# Tuning a minibinder against a RelE family toxin

The target is the RelE family toxin component of a bacterial toxin-antitoxin system.

Target sequence: MAPSAILFPLRPSSPKTLPVYKTKPFTRFAKKARIADADLWRAAQQVNQGLMDADLGGGVIKQRIARAGEGKSGGSRTIILFRKNNRAVYVYGFEKKDLANIKPDELEAFRELAEVILGYTSAEIAKRVKDGALFEVEEPEE

Starting minibinder, 90 residues: MTFEELVKELEELAKEKTDDEENKKRNKKIKETVEKLKEVNKKEEKDDDDLIKMNKLLLKLIFTLVMYENKNYGKPDLFLKVIDYILTNN

Computed backbone of the complex, before any changes:
């Protein structure tokens, strides 16, 4: 039997994680809401595994994120623009009372926004990260 | 694009005459929202709450413009300009 050790795979623990970004406006919201990158990153990975609070269609996900030091029942709601195994982009955050029901007009507008932002090429994303319009959501340390 | 340039384009759209009642409502909403944006923008030093308020108003404009352009009327590129402004400036 030929030794299977001739070709070692690269470290397998990295390649399956979904890249996660947040917009500059969402970053300001998250700061005020005390939402940590670790919680944002984990929620986006759960969405990539199909664990969504609400899939609104067209790449638009509504997801509840708990604030640091508070339970999920008091957490913020977020709009994530999401394409499976490609990327997730946090674009909007709100408290339950601020946008309690997403109206049909507003949902269609979020779908149009999804088409724009999820349609960015890798080069366009990289440029917006370099320019400070988008921020990477960092994977938490082990 | 500067805040002043964006406001000028939005105000010009809001002044366009139309017989469509939905478009009259949208143009009025654009005008009202732009006035609120101008009030926040007058503030010399803006804290994070001021910038969050501006971003909510800009998102409201995006909602309004999507409805306007879905009726095949007006200039579709203004919607994209508001998106680009919010992503690059606030």
């Amino acid at each position: 039997m030929a030794p299977s050790a001739i070709l070692f795979p690269l470290r397998p623990s990295s390649p399956k994680t979904l890249p996660v970004y947040k917009t500059k406006p969402f970053t300001r919201f998250a700061k005020k809401a005390r939402i940590a990158d670790a919680d944002l990153w984990r929620a986006a990975q759960q969405v990539n595994q199909g664990l969504m609070d609400a899939d609104l269609g067209g790449g638009v996900i509504k997801q509840r994120i708990a604030r640091a030091g508070e339970g999920k029942s008091g957490g913020s709601r977020t709009i994530i623009l999401f394409r499976k195994n490609n990327r997730a982009v946090y674009v909007y955050g709100f408290e339950k009372k601020d946008l309690a029901n997403i109206k049909p007009d507003e949902l269609e507008a979020f779908r149009e926004l999804a088409e724009v932002i999820l349609g960015y090429t890798s080069a366009e994303i990289a440029k917006r990260v370099k320019d400070g319009a988008l921020f990477e959501v960092e994977e938490p340390e082990e | 694009m500067t805040f002043e340039e964006l406001v000028k384009e939005l105000e010009e759209l809001a002044k366009e005459k139309t017989d469509d009642e939905e478009n009259k409502k949208r143009n009025k909403k654009i005008k009202e929202t732009v006035e609120k944006l101008k009030e926040v923008n007058k503030k010399e030093e803006k804290d994070d709450d001021d910038l969050i308020k501006m971003n909510k108003l800009l998102l409201k404009l995006i909602f309004t413009l999507v409805m306007y352009e879905n009726k095949n009327y007006g200039k579709p590129d203004l919607f994209l300009k508001v998106i680009d402004y919010i992503l690059t400036n606030n």

The structures here are predicted, and the binding outcomes are computed from them, not measured.

## Along binder helices 3 and 4

The predicted outcome of T88L, at the end of helix 4, is no real change in binding. T88 only grazes target A133, while leucine rests against it and makes a backbone hydrogen bond to target K24. Elsewhere, binder I52, N70 and F79 lose their contacts with target R28, E108 and E112, respectively. The gains and losses may cancel, and the starting design stays.

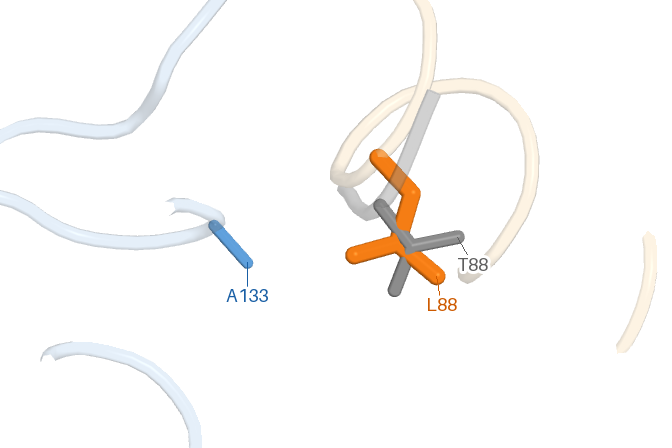
T88L beside target A133, with the old side chain in gray, the new one in orange and the target in blue. Each close-up shows one of several predicted models, with close polar atoms joined by dashes; a bond that most other predictions lack is treated as absent in the text.

One would expect the D48A and V66L mutant to bind more weakly than the starting design. On helix 3, D48 forms salt bridges with target R28 and K31, and V66 sits against target E108, A109 and E112. The mutant cannot be placed reliably on the target. Losing the carboxylate or crowding the valine's site could each hurt, and the two effects cannot be separated.

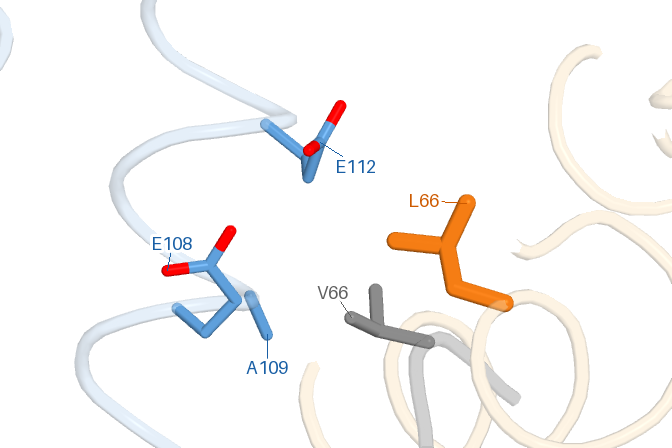
V66L with target E108, A109 and E112.

With F63M, also on helix 3, the binder is expected to bind less tightly. F63 lies against E106, A109 and F110 on a target helix. A flexible methionine may fit there less well than a firmer hydrophobic side chain, though the mutant's pose is too uncertain to check this. F63 stays.

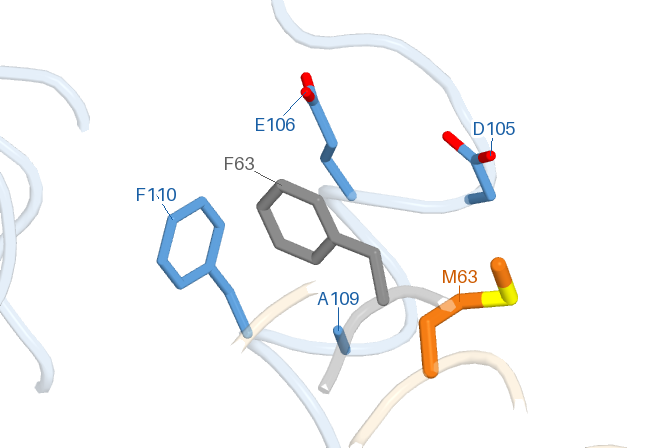
F63M with target D105, E106, A109 and F110.

N55D versus the starting design: stronger predicted binding. On helix 3, N55 touches target P25. Aspartate, nearly the same shape, keeps that contact and adds a salt bridge to target R28. Binder D48 and N90 lose their bonds to that arginine, and binder N70 its hydrogen bond to target E108, so the gain suggests that position 55 is a particularly good place for an acid. This becomes the best design so far.

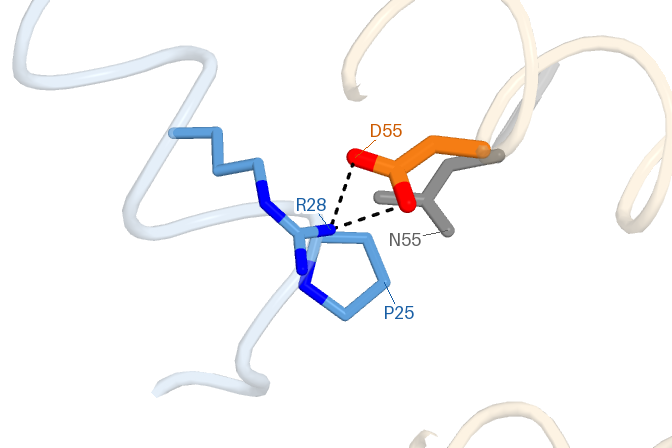
N55D with target P25 and R28.

The modelled outcome of D48Y and L59V on helix 3, with F79R on helix 4, is weaker binding. Y48 leans on target R28 and K31 but gives up the salt bridge to K31. The shorter V59 keeps target Y92 and no longer reaches F110. R79 keeps the contact with target E112 and adds a salt bridge to it. That new pair apparently cannot offset the losses, though no single change can be blamed. None is kept.

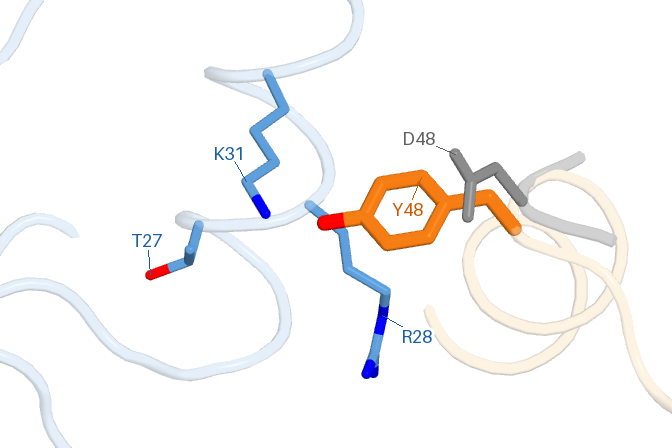
D48Y with target T27, R28 and K31.

One would expect the I52L mutant to bind about as tightly as the best design so far. From helix 3, either isomer lies against target R28 and K32, whose long side chains offer some nonpolar surface. Leucine also reaches target F29, and binder K56 pairs with target E95. The extra contacts bring no clear benefit, so I52 stays.

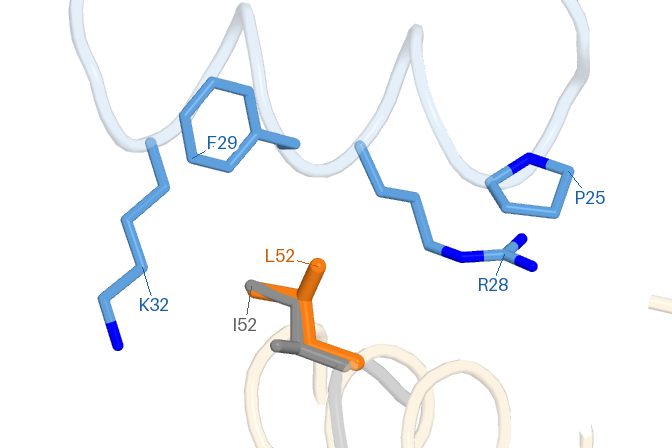
I52L with target P25, R28, F29 and K32.

## Around the binder's C-terminus

With I86R, on helix 4, the binder is expected to bind far less tightly. I86 covers target P25, whereas arginine trades that contact for a hydrogen bond to the backbone of target V91. The salt bridges from binder D48 and D55 to target K31 and R28 also disappear. A positive charge probably suits neither the nonpolar proline ring nor its basic neighbours, and the change is dropped.

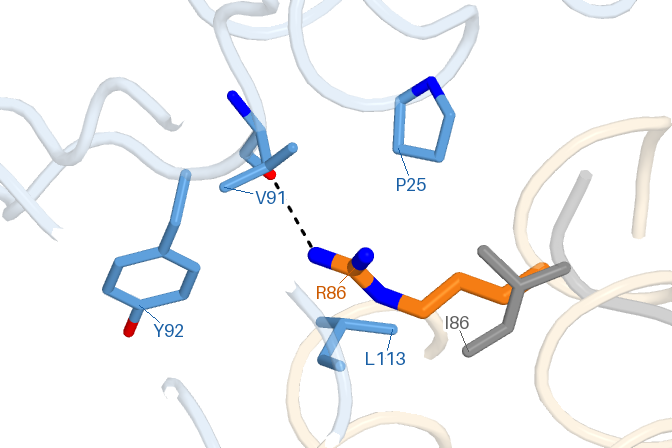
I86R with target P25, V91, Y92 and L113.

T18S, I62A and N89E together versus the best design so far: about equivalent in predicted binding. Loop residue T18 has no lasting contact with the target, I62 on helix 3 only brushes target A109, and loop residue N89 only brushes target K24. None of the replacements holds a steady contact, which fits peripheral positions. Binder I83 also slips off target V116. These changes are not carried forward.

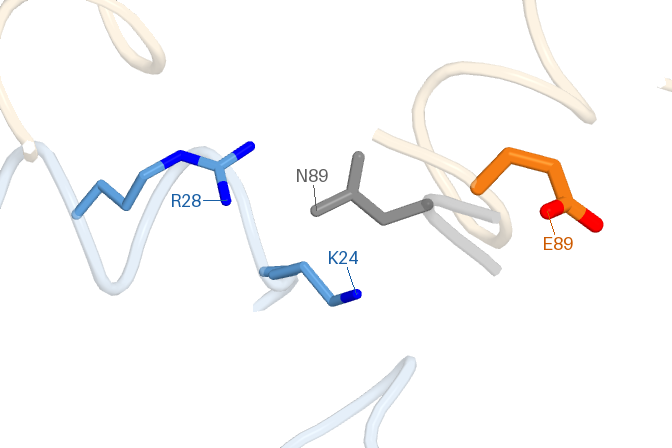
N89E with target K24 and R28.

The predicted outcome of I52W with L87W is a large loss of binding. I52 on helix 3 normally meets target R28 and K32, while L87 on helix 4 nestles among target T23, I117 and Y120. No dependable pose emerges for the mutant. Tryptophan may be too bulky for either site or both, and neither change is kept.

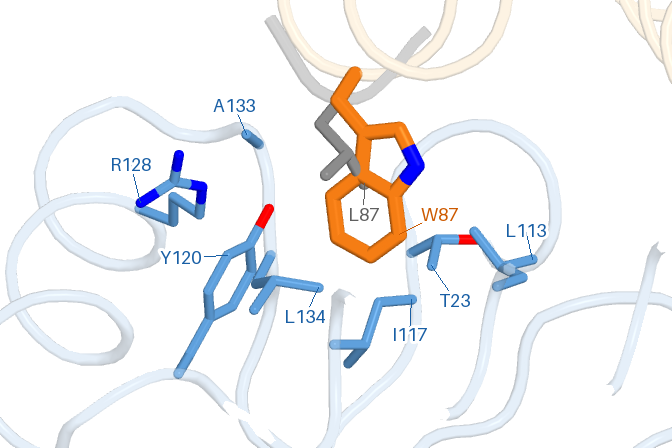
L87W with surrounding target residues, including T23, I117 and Y120.

One would expect the I86F mutant to bind far more tightly than the best design so far. Like isoleucine, phenylalanine sits on target P25, and aromatic faces often stack well on proline rings. Elsewhere, binder K56 gains a salt bridge to target E95 and binder N89 a backbone hydrogen bond to target R28, while binder L59 loses target F110. Better stacking is plausible, but the contacts alone do not explain so large a gain. F86 is carried forward alongside D55.

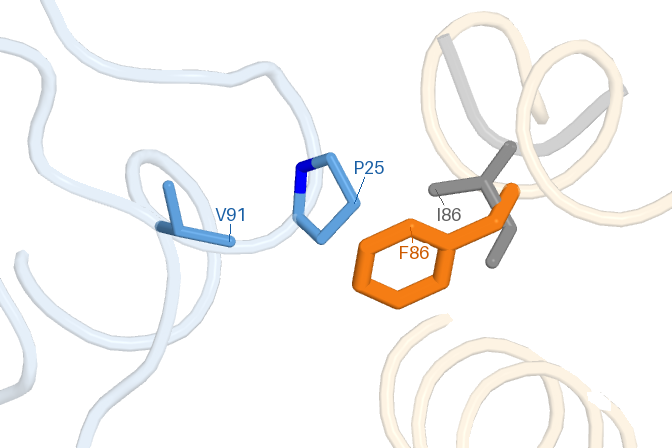
I86F with target P25 and V91.

## The target's acidic helix and nearby hydrophobic patch

With N70K, on helix 3, the binder is expected to bind about as tightly as before. N70 hydrogen-bonds to target E108, while lysine lies along both E108 and E112 and forms salt bridges with them. The charges match, but exposed ion pairs may recover little more than the cost of shedding water and ordering a long side chain. The best design so far is unchanged.

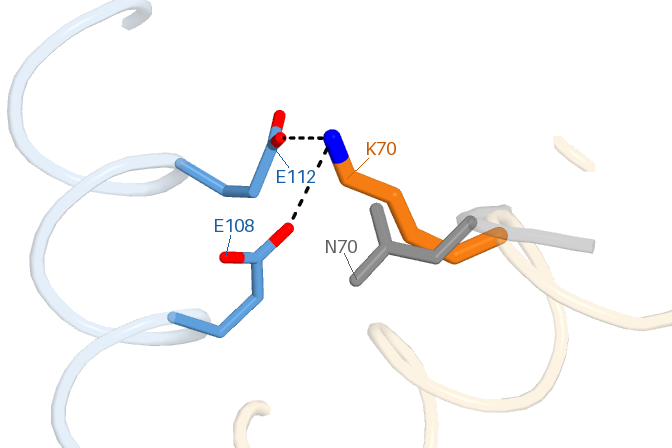
N70K with target E108 and E112.

L59M plus N70K versus the best design so far: stronger predicted binding. L59 at this point touches only target Y92, whereas the longer, unbranched methionine reaches Y92, F110 and L113. K70 again pairs with target E108 and E112, and binder V66 exchanges target E112 for D105. Since N70K alone makes little difference, methionine filling the hydrophobic patch is the likelier cause, possibly with help from the lysine. Both changes are kept.

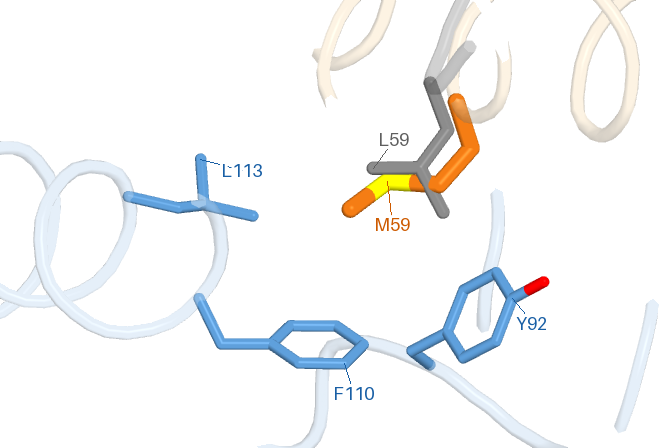
L59M with target Y92, F110 and L113.

The computed outcome of L87K, on helix 4, is a large loss of binding. Leucine contacts target T23 and I117. Lysine keeps I117 and hydrogen-bonds to target Y120, but loses T23, and binder N89 loses its backbone hydrogen bond to target R28. The new bond probably cannot pay for putting a charge in a largely nonpolar site. L87 stays.

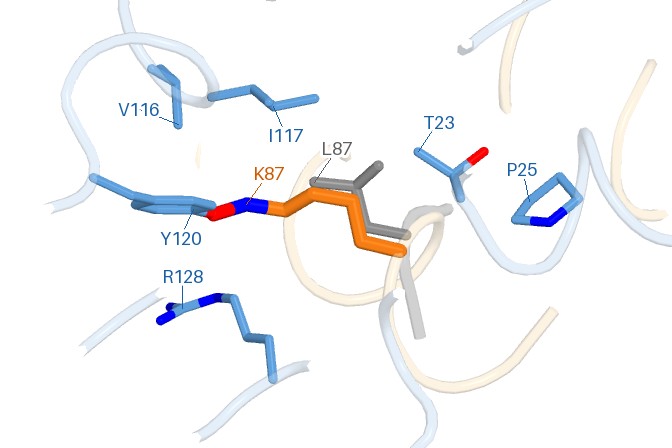
L87K with nearby target residues, including T23, I117 and Y120.

## Around target P25 and R28

One would expect the mutant combining D55Q, F86Y and N90E to bind more weakly than the best design so far. Q55 touches target P25 and R28 but lacks the aspartate's salt bridge, and Y86 stays on P25. At the binder's terminus, E90 swaps a contact with target K24 for a salt bridge to R28, while binder N89 loses its backbone bond to that arginine. An acid on a loose tail may be a poor substitute for one on helix 3, although the tyrosine hydroxyl could also contribute. All three changes are dropped.

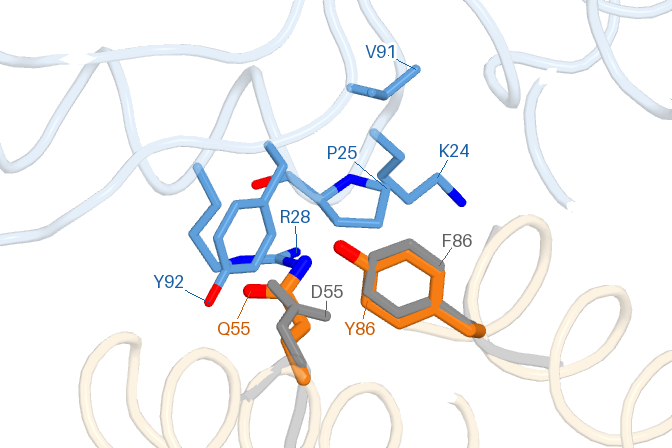
D55Q and F86Y with target K24, P25, R28, V91 and Y92.

With D48L, I83L and F86T, the binder is expected to bind about as tightly as the best design so far. L48 replaces the salt bridge to target K31 with packing along R28, K31 and K32. On helix 4, L83 keeps target L113 and V116, while the small T86 hardly reaches target P25. Contacts also shift along the target's acidic helix, where binder I62 and M67 gain partners, V66 changes partners and F79 loses one. New packing may compensate for the missing aromatic ring, so this does not show that F86 is dispensable on its own. The set is not kept.

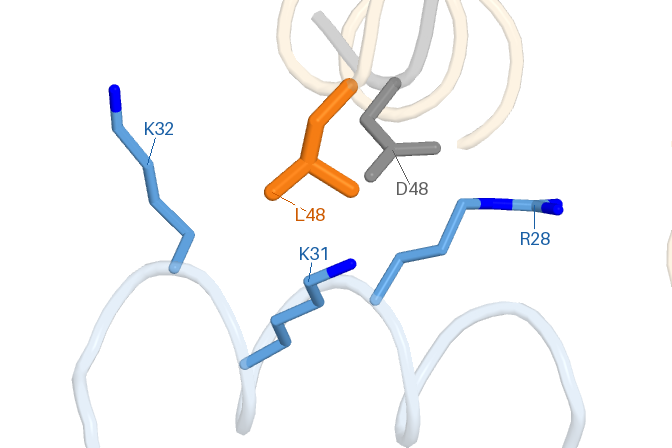
D48L with target R28, K31 and K32.

D55F with L87Q versus the best design so far: far weaker predicted binding. The binder adopts a different pose. F55 leaves target P25 and R28 for Y92, F94, E106 and F110. Q87 leaves target T23 and I117 to touch Y92 and hydrogen-bond to the backbone of G93. Removing a salt bridge and a hydrophobic anchor together probably undermines the original arrangement, and neither change is retained.

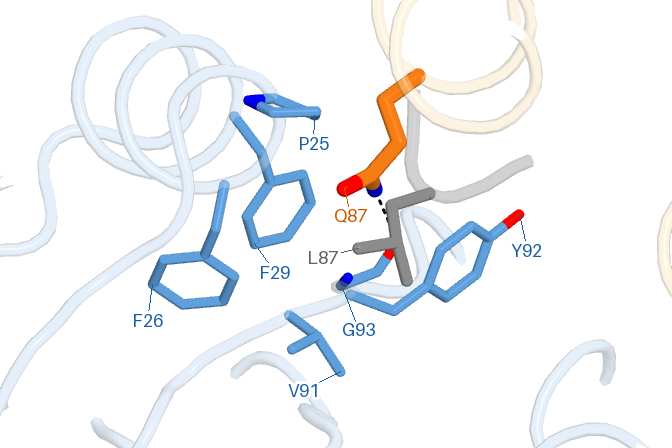
L87Q, with the old binder laid onto the new pose, near target P25, Y92 and G93.

## Helix 3 and neighbouring helix 2 of the binder

The predicted outcome of F63I is no real change in binding. F63 contacts target E106, A109 and F110, while isoleucine keeps the first two and exchanges F110 for D105. Binder V66 moves from target D105 back to E112. A branched hydrophobic residue thus seems an adequate substitute for the ring here, although methionine is not in the starting design. F63 stays.

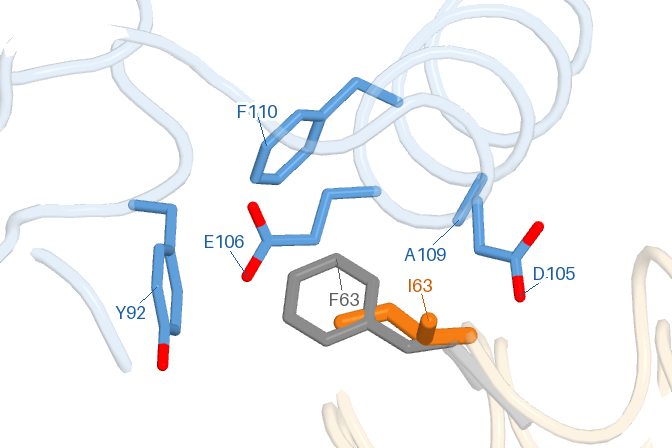
F63I with target Y92, D105, E106, A109 and F110.

One would expect the mutant combining R26K, L51Y and I62A to bind more tightly than the best design so far. On helix 2, K26 preserves the arginine's salt bridge to target D105. On helix 3, Y51 rests on target R28 as leucine does, and position 62 still only skims target A109. Elsewhere, binder M67 gains target P104 and E108, binder F79 gains target A109, and binder V66 loses target D105. Tyrosine may offer the arginine a favorable aromatic face, or alanine may let the helices settle closer, but neither effect is isolated. All three changes are kept.

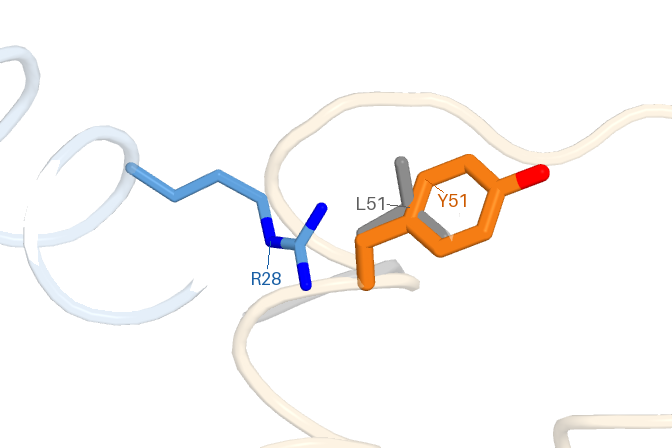
L51Y with target R28.

## The interface as a whole

The best design overall carries R26K, L51Y, N55D, L59M, I62A, N70K and I86F. It is predicted to bind far more tightly than the starting design, and its interface is modelled with confidence.

Final sequence: MTFEELVKELEELAKEKTDDEENKKKNKKIKETVEKLKEVNKKEEKDDDDYIKMDKLLMKLAFTLVMYEKKNYGKPDLFLKVIDYFLTNN

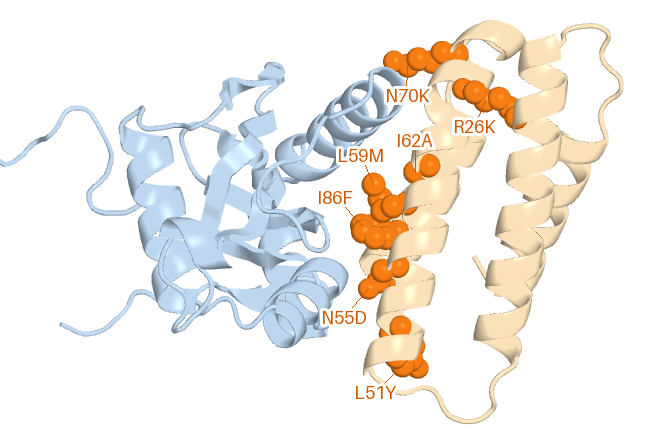
The whole final complex, with the target in pale blue, the binder in pale orange and the side chains that differ from the start as orange spheres.

At the target's basic helix, the predictions favor acids supported by nonpolar packing. Binder D55 pairs with target R28, and binder D48 and D49 with target K31 and K32, while binder Y51 and I52 lie along the basic side chains. Phenylalanine is favored at binder position 86, over target P25. D55 and F86 have the clearest support, since each improves predicted binding as a single change.

Across the middle, the predictions favor hydrophobic side chains of suitable reach. Binder M59 meets target Y92 and F110, phenylalanine or isoleucine at binder position 63 covers target A109, binder I83 meets target L113, and binder L87 sits against target T23 and I117. Binder V66, M67 and F79 extend the packing along the acidic helix. There, binder K26 complements target D105 and binder K70 complements target E108 and E112, although K70 alone brings no clear gain.

The predictions argue most directly against a positive charge at binder position 86 or 87, and against methionine at 63. Combined changes also suggest avoiding loss of the acid at 55, a shorter side chain at 59, glutamine at 87, and tryptophans at 52 and 87 together. Above all, they favor keeping the nonpolar contacts of helix 4 over trading them for a new hydrogen bond.